# Nanobody design against methylglyoxal synthase

A loop tyrosine, flanked by a valine and an arginine, is the landmark of this site on methylglyoxal synthase from Leptospira interrogans serogroup Icterohaemorrhagiae serovar Lai.

Target sequence: MKEVSVPAIKRIVLIAHDNRKEDLVNWVKTHREILSKHQLYGTGTTGKLISEETELPVYRFLSGPLGGDQQIGAKIAEGDLDIVIFFWDPLTAQPHDPDVKALLRIAVLYNVPMACNRSTADYMISSPQFTKTYKKILLSYNTKVKKD

Starting nanobody (VHH): QVQLVESGGGLVQPGGSLRLSCAASGFTFEDYSMTWVRQAPGKGPEWIATISMAGFTYYDDSTKGRFTISRDNAKNTLYLQMTSLKPEDTALYYCAKLPRGGYPNDFESADYRGPGTQVTVSS

Here is the predicted structure of the unmutated complex.
Amino acid sequence: MKEVSVPAIKRIVLIAHDNRKEDLVNWVKTHREILSKHQLYGTGTTGKLISEETELPVYRFLSGPLGGDQQIGAKIAEGDLDIVIFFWDPLTAQPHDPDVKALLRIAVLYNVPMACNRSTADYMISSPQFTKTYKKILLSYNTKVKKD
Amino acid sequence: QVQLVESGGGLVQPGGSLRLSCAASGFTFEDYSMTWVRQAPGKGPEWIATISMAGFTYYDDSTKGRFTISRDNAKNTLYLQMTSLKPEDTALYYCAKLPRGGYPNDFESADYRGPGTQVTVSS
């Protein structure tokens, strides 16, 4: 088993489907004090809304329809993101739904905590681990990829 | 009145290093994200890096690993350390101040920029 240290200051990506964006923005406002101490990322429209509503700096990936989920997946695989907050809409079909499922798979593969609804996000941000150095376990199979 | 003045540019050989500085005045420097942008002749502006008021750094992929942004709030100065310079890095480099609520990689929303310092990478 491999332990990987996750720093106390988290790199947090914030994503929401269109019908969930207001809920996510409200969640960020509720937890603004904690979230201001972490490095924030978002997809295009979601990142814009959060920055405008909270004045927090949020790095913007492309929007989901334009490939933002794939950009996020690549960053997870590179070890550059620590937490995923993704309020997704299970009732509305999206043209990029396969990209969303691929994102979930990569978060699972690299053991990145992922909250897909407000309740899970509330539990996650209440954890002492949200603000402390945290050791996560990576599955052994990702250590067999050689860079030769 | 806001002023940003870059320095440290010049002629350097490929593989060389330069450190750019941006002296800021006329605003509370530590309260704002600051960014570096470059523009080569005949091209549009290219974002390089941003450092937030909290000190978080963000980089464009093309210069990641070679360029390092930093700030010294006591001196009201922004820095860009450049290493492993290539001819493609030849450009006018300028710093810019982002407004509050701006996104780190949205340099076009900058409310003030400096006149820039020329970096030329040539053998």
């Amino acid at each position: 088993m491999k332990e990987v240290s996750v720093p106390a200051i988290k790199r947090i990506v914030l994503i929401a489907h269109d019908n969930r964006k207001e809920d996510l923005v409200n969640w960020v406002k509720t937890h603004r004090e904690i979230l201001s101490k972490h490095q924030l990322y978002g997809t295009g429209t979601t990142g814009k809304l959060i920055s405008e509503e909270t004045e927090l700096p949020v790095y913007r990936f492309l929007s989901g329809p334009l490939g933002g989920d794939q950009q996020i997946g690549a960053k997870i695989a590179e070890g550059d993101l620590d937490i995923v907050i993704f309020f997704w809409d299970p009732l509305t079909a999206q043209p990029h739904d396969p990209d969303v499922k691929a994102l979930l798979r990569i978060a699972v593969l690299y053991n990145v905590p992922m909250a897909c609804n407000r309740s899970t996000a509330d539990y996650m941000i209440s954890s002492p681990q949200f603000t402390k150095t945290y050791k996560k376990i990576l599955l052994s199979y990702n250590t067999k990829v050689k860079k030769d | 009145q806001v002023q940003l003045v870059e320095s440290g540019g010049g002629l350097v050989q490929p593989g060389g290093s330069l450190r750019l500085s941006c002296a800021a005045s006329g605003f509370t420097f530590e309260d704002y994200s600051m960014t570096w942008v470059r523009q080569a002749p005949g091209k549009g502006p290219e974002w390089i890096a941003t450092i937030s008021m909290a000190g978080f750094t963000y980089y464009d992929d093309s210069t990641k690993g070679r360029f390092t942004i930093s700030r010294d709030n006591a001196k009201n100065t922004l820095y860009l350390q450049m290493t492993s310079l290539k001819p493609e890095d030849t450009a006018l480099y300028y710093c810019a101040k982002l407004p509050r609520g701006g996104y780190p990689n949205d340099f076009e929303s900058a409310d003030y920029r400096g006149p820039g310092t020329q970096v030329t990478v040539s053998s």

All structures and binding outcomes here come from computation, and none from measurement. Residues are numbered sequentially along each chain, without an antibody scheme. Every edit is to the binder, and each mutant is compared with its parent, the best design so far.

## The CDR2 and CDR3 loops

The starting design has no reliably modelled position on the target, so its residues have no assignable contacts. The first mutant combines S52->D in CDR2 with G101->K in CDR3. The prediction is essentially unchanged, and the parent stays. The added charges leave the placement unresolved.

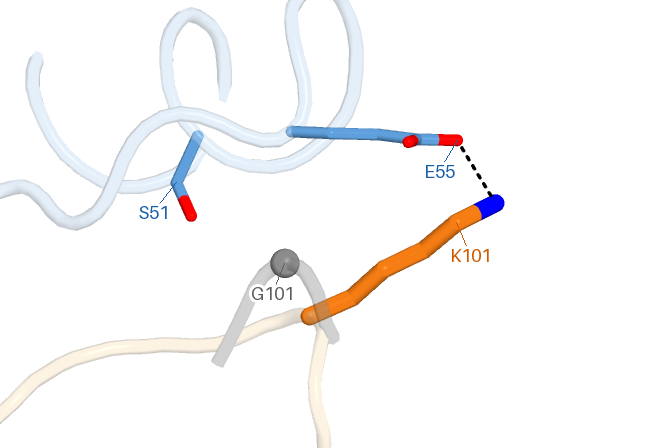
G101->K is shown near target S51 and E55, with the old residue in gray, the new one in orange and target residues in blue. The close-ups each come from a single predicted structure, whose polar contacts are dashed; some don't hold up in repeat predictions, and the text doesn't count them.

N105->K replaces a neutral CDR3 amide with a long, positive side chain. This is a predicted loss, with no dependable contacts to explain it.

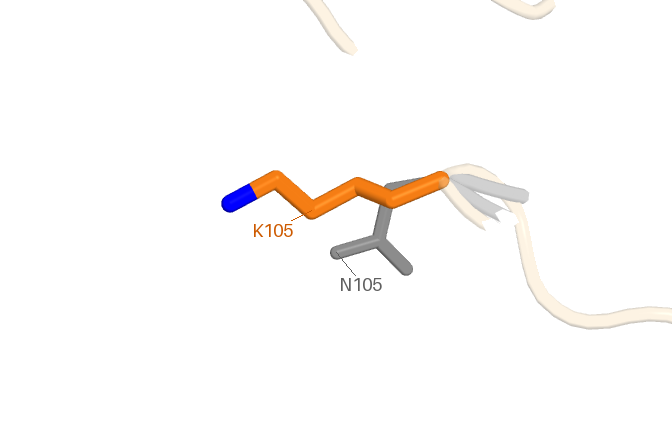
N105->K is shown with the old binder overlaid on the new pose.

Y103->E trades a CDR3 aromatic ring for an acid. The edit is expected to hurt, and the binder's position remains uncertain.

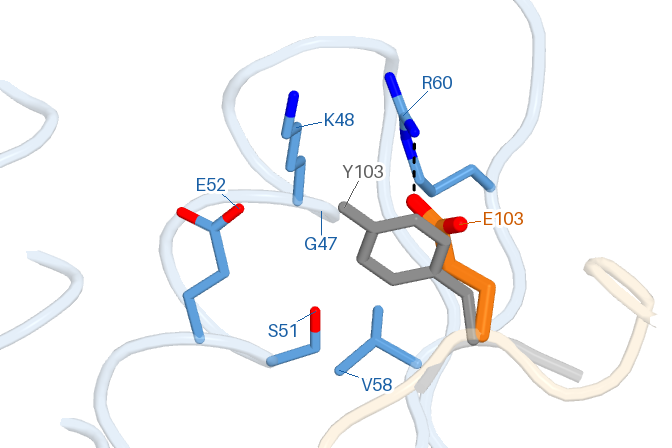
Y103->E appears with target G47, K48, S51, E52, V58 and R60.

A54->L and G102->A add nonpolar bulk to CDR2 and CDR3, respectively. The pair is inferior by the score and yields no trustworthy interface.

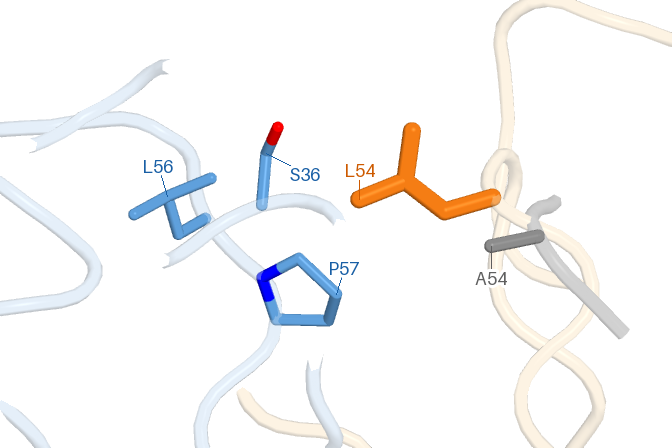
A54->L is drawn beside target S36, L56 and P57.

Y103->D with N105->E makes CDR3 more acidic. A predicted loss follows. The loop already carries acids and may not suit more, though no reliable structure supports that guess.

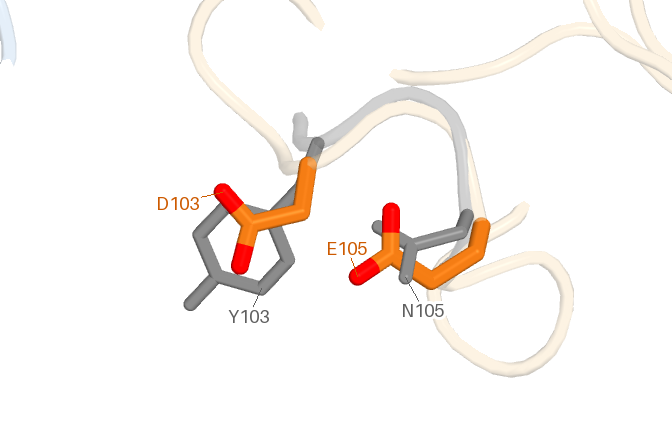
Y103->D and N105->E are shown with the old binder superimposed on the new pose.

N105->E returns alongside F107->Y, which adds a hydroxyl to a CDR3 ring. This mutant is about level with the parent and is not kept. Its docking is still unclear.

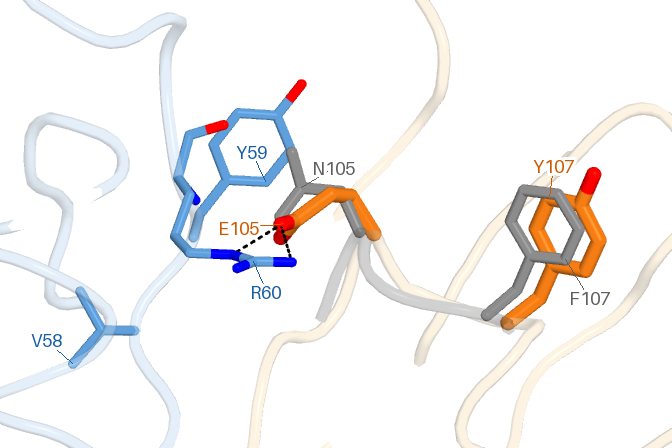
N105->E and F107->Y appear with target V58, Y59 and R60.

N105->I swaps the amide for a branched hydrocarbon. It is expected to hurt. A lost hydrogen-bonding group could matter, but no partner can be identified in this mutant.

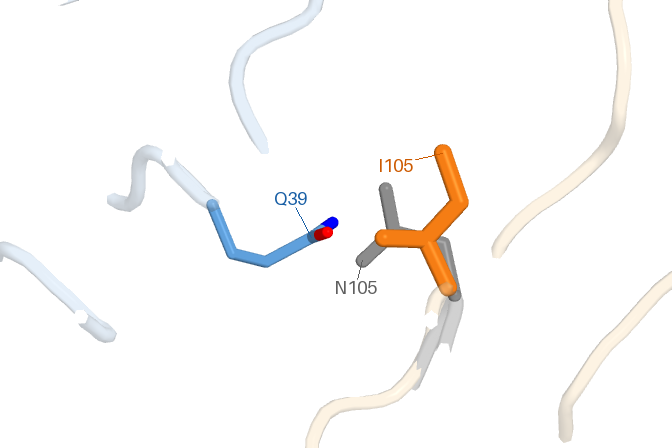
N105->I is drawn near target Q39, with the old binder overlaid on the new pose.

F56->Y gives a CDR2 ring a polar tip. The result is a predicted loss, which the uncertain placement leaves unexplained.

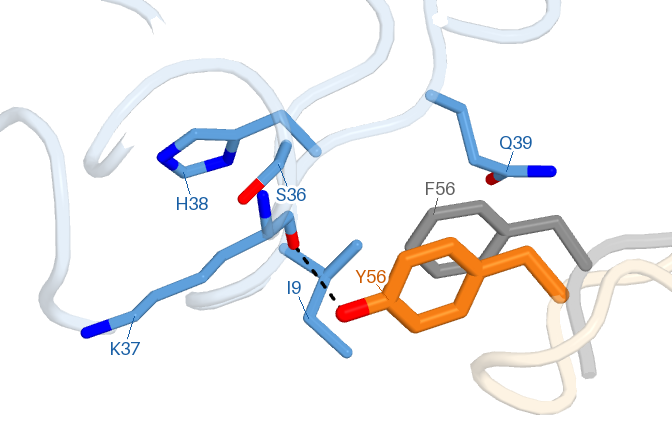
F56->Y is shown with target I9, S36, K37, H38 and Q39.

Y58->F removes a hydroxyl in CDR2, while Y103->W enlarges a ring in CDR3. By the score the mutant is inferior, again without a settled position. The starting design remains the parent.

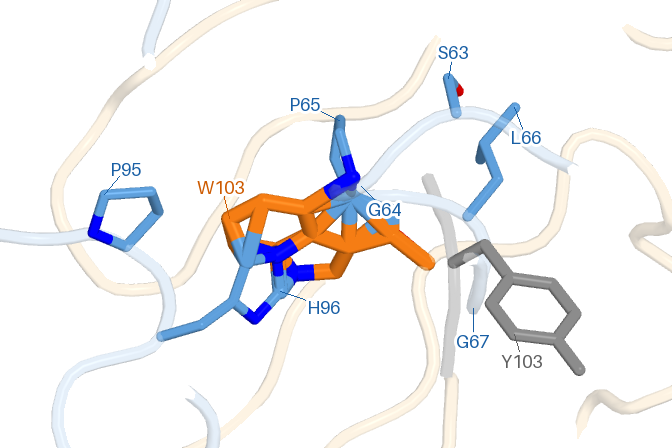
Y103->W appears near target P65, L66, P95 and H96, with the old binder overlaid on the new pose.

## The middle of CDR3 and the target's P57–R60 loop

G101->K is now paired with P104->V, replacing a flexible glycine and a rigid proline, neither with known contacts. The predicted gain is large, and this mutant becomes the parent.

The model now places the binder with confidence. K101 lies against target E52 and E55, an acidic patch suited to lysine. V104 rests on target P57, V58 and Y59, and its backbone hydrogen-bonds to that of V58. Valine has the backbone NH that proline lacks, which may permit this pairing. Lysine brought no gain earlier alongside S52->D, hinting that valine matters, but neither edit is tested alone.

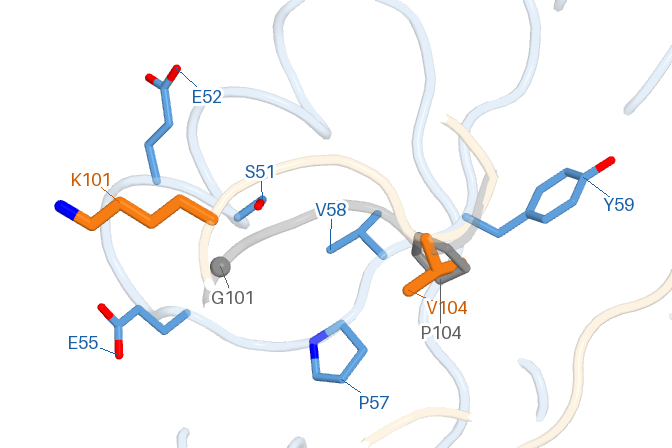
P104->V and G101->K are shown with target S51, E52, E55, P57, V58 and Y59.

Next come Y103->R and V104->P. In the parent, Y103 touches target G47, K48, V58, Y59 and R60 and hydrogen-bonds to the backbones of G44, G47 and K48, while V104 pairs with target V58. The edits are expected to hurt badly. The binder no longer has a dependable placement, plausibly because proline breaks the backbone pairing, although arginine near target K48 and R60 could also be repelled.

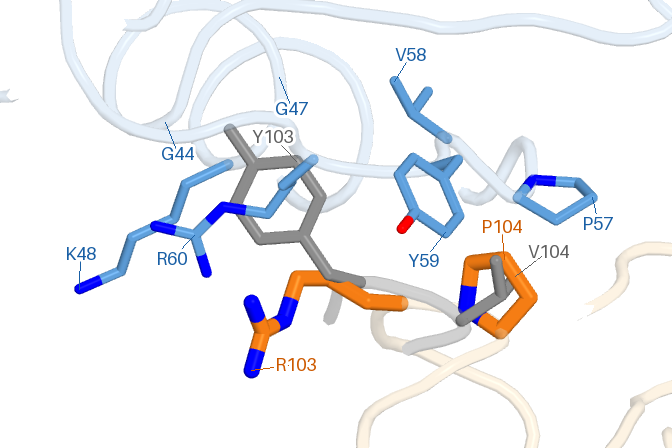
Y103->R and V104->P appear with target G44, G47, K48 and P57 through R60.

F56->N removes a ring that lies on target I9, K37, H38 and Q39, and Y103->E removes the one beside target K48 and R60. Together they give a large predicted loss. N56 touches target Q39 and hydrogen-bonds to the K37 and H38 backbones, while E103 meets target K48 and R60 and bonds to S51. Binder M53 and Y58 gain contacts, but K101 loses target E52 and G102 loses its bond to target S51. The new polar contacts apparently fail to repay the lost packing, though the blame cannot be divided.

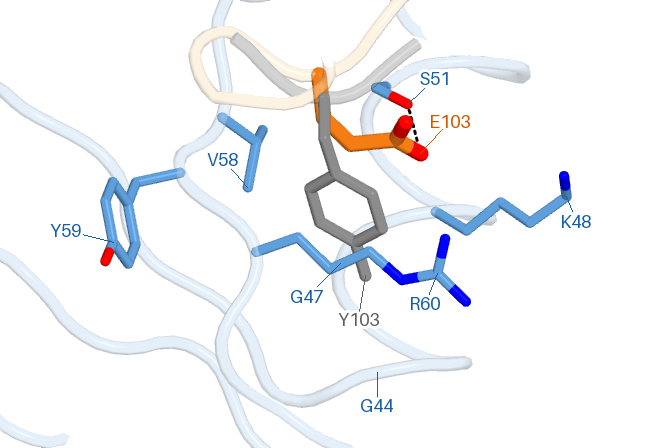
Y103->E is drawn among target residues including K48, S51 and R60.

Y103->T, alone, gives up the same tyrosine's broad packing and hydrogen bonds. The mutant is superior by the score and becomes the parent. T103 touches only target R60, but binder M53 now reaches target P57, and the K101 backbone bonds to target S51. A small neutral residue may let both loops settle more favorably.

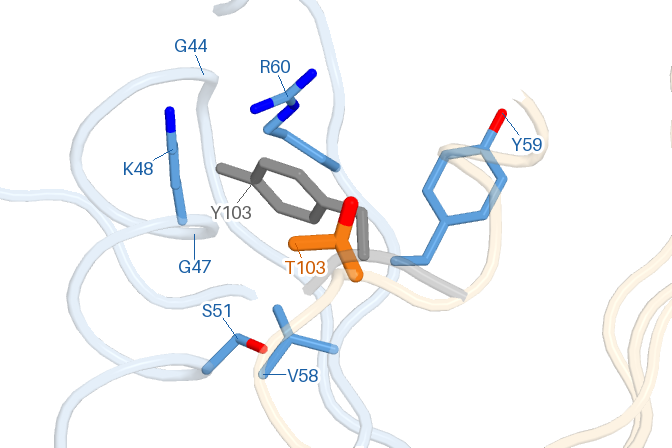
Y103->T is shown with target G44, G47, K48, S51 and V58 through R60.

A54->R changes a residue with no consistent target contact, and G102->A changes one whose backbone bonds to target S51. The pair is expected to help, and both edits are carried forward. R54 only grazes target S36 and K37, and A102 merely brushes target S51, so the contacts do not explain the gain. G102->A was earlier part of a predicted loss, with a different partner edit and parent.

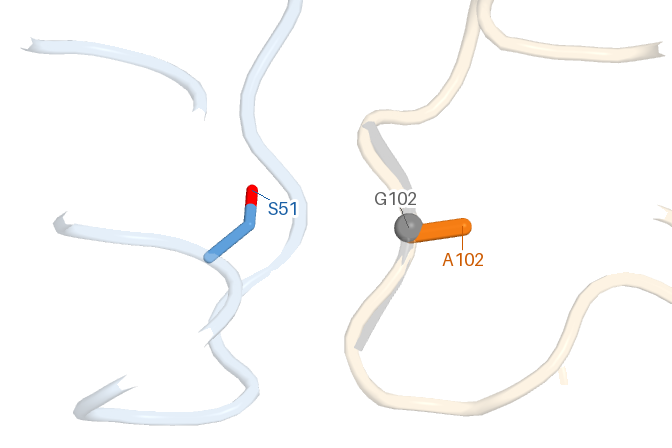
G102->A is drawn beside target S51.

K101->H and V104->F put rings in place of the lysine on target E52 and E55 and the valine on target P57, V58 and Y59. A large predicted loss results, and the docking becomes uncertain. Phenylalanine may be too bulky to preserve the backbone pairing, and the mostly neutral histidine may suit the acids less well.

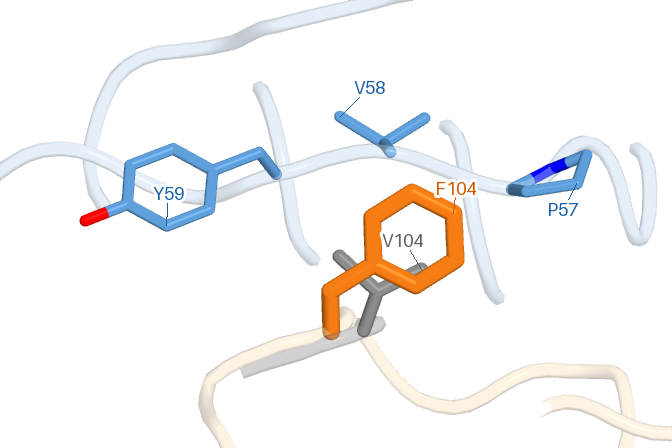
V104->F appears with target P57, V58 and Y59.

## CDR2 and its CDR3 neighbors around target P57 and Y59

S52->L enlarges a small residue that sits against target P57. This mutant is far inferior by the score. L52 still touches that proline, and binder R54 and Y58 gain hydrogen bonds to target S36 and the L40 backbone. However, binder M53, R100 and N105 lose their packing against target P57, E55 and R60, respectively. The extra bulk probably shifts both loops.

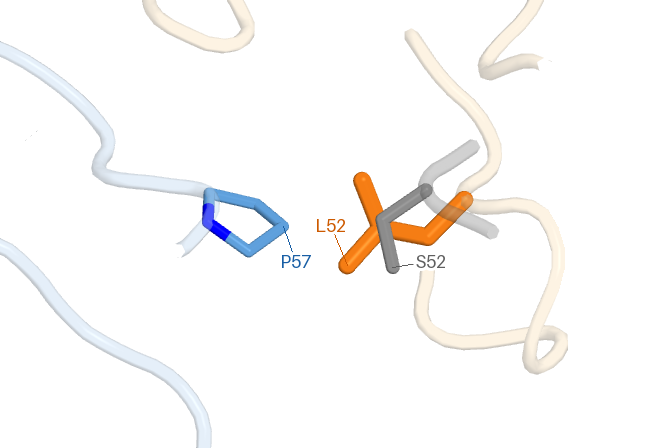
S52->L is shown against target P57.

R54->Y and K101->Y replace the arginine skimming target S36 and K37 and the lysine on target E52 and E55. The prediction hardly moves, and the parent stays. Y54 lies on target S36 and P57, while Y101 touches target E52 and bonds through its backbone to S51. These contacts may offset what is lost, including the packing of binder N105 on target R60.

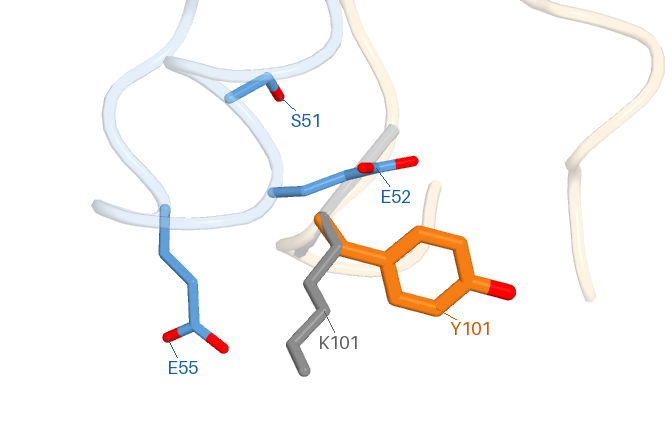
K101->Y appears with target S51, E52 and E55.

M53->S shortens a side chain touching target P57, while T103->Y restores tyrosine where threonine meets target R60. The score is about even, so neither edit is kept. S53 makes no lasting contact, whereas Y103 lies against target K48 and R60 and hydrogen-bonds to the latter. The edits may cancel, or both may matter little in this parent.

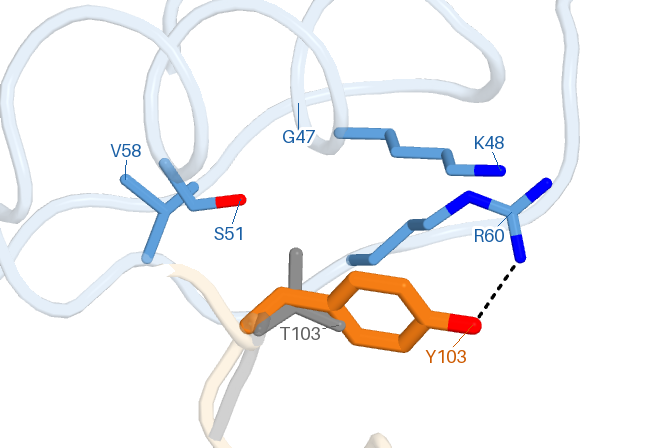
T103->Y is drawn with target G47, K48, S51, V58 and R60.

Y58->N removes a ring spanning target Q39, Y41 and Y59, and T103->Y again replaces the threonine at target R60. The combination is expected to hurt greatly, and no reliable placement survives. Since T103->Y was tolerated alongside M53->S, losing the Y58 ring is the likelier cause, though it is not isolated.

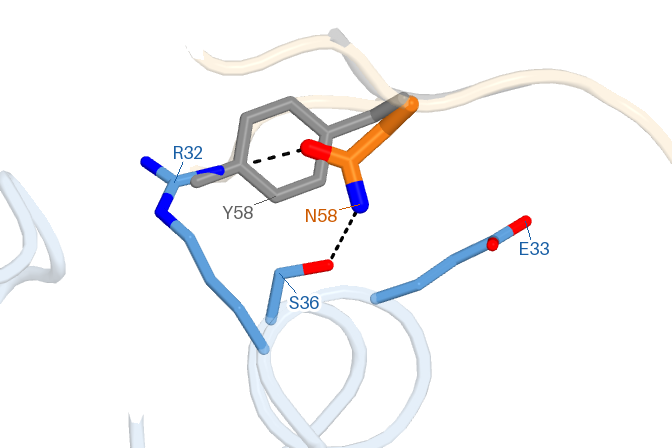
Y58->N is shown near target R32, E33 and S36, with the old binder overlaid on the new pose.

## The whole interface

The best design carries A54->R, G101->K, G102->A, Y103->T and P104->V. It is a large predicted gain over the start, with a confidently modelled interface.

Final sequence: QVQLVESGGGLVQPGGSLRLSCAASGFTFEDYSMTWVRQAPGKGPEWIATISMRGFTYYDDSTKGRFTISRDNAKNTLYLQMTSLKPEDTALYYCAKLPRKATVNDFESADYRGPGTQVTVSS

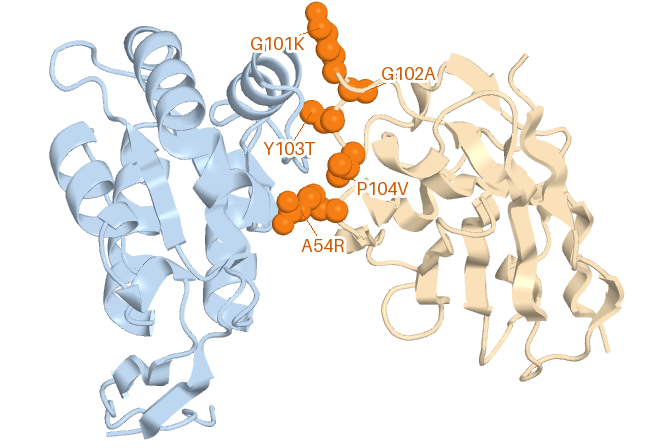
The final complex is shown with the target in pale blue, the binder in pale orange and the side chains that differ from the start as orange spheres.

The predictions favor a binder that grips the target's P57–R60 loop with both CDR2 and CDR3. In CDR3, that means a compact hydrophobic residue capable of backbone pairing at 104, as valine is. Beside it, N105 lies on target Y59 and R60 and bonds to the R60 backbone. Threonine suits 103, although tyrosine can be accommodated. Binder R100 forms a salt bridge with target E55 despite the nearby positive charge of target R32, and K101 meets the same acidic patch. Tyrosine is tolerated at 101 when paired with R54->Y.

In CDR2, the predictions favor a small residue at 52 against target P57, and aromatic rings at 56 and 58 around target Q39, to which the binder's T57 backbone hydrogen-bonds. The framework contributes W47 against target Y59, plus salt bridges from D61 to target K75 and from K64 to target D80.

The clearest thing to avoid is leucine-like bulk at 52. On the weaker evidence of paired edits, the predictions also disfavor proline or phenylalanine at 104, charged residues at 103, and asparagine in place of either CDR2 ring.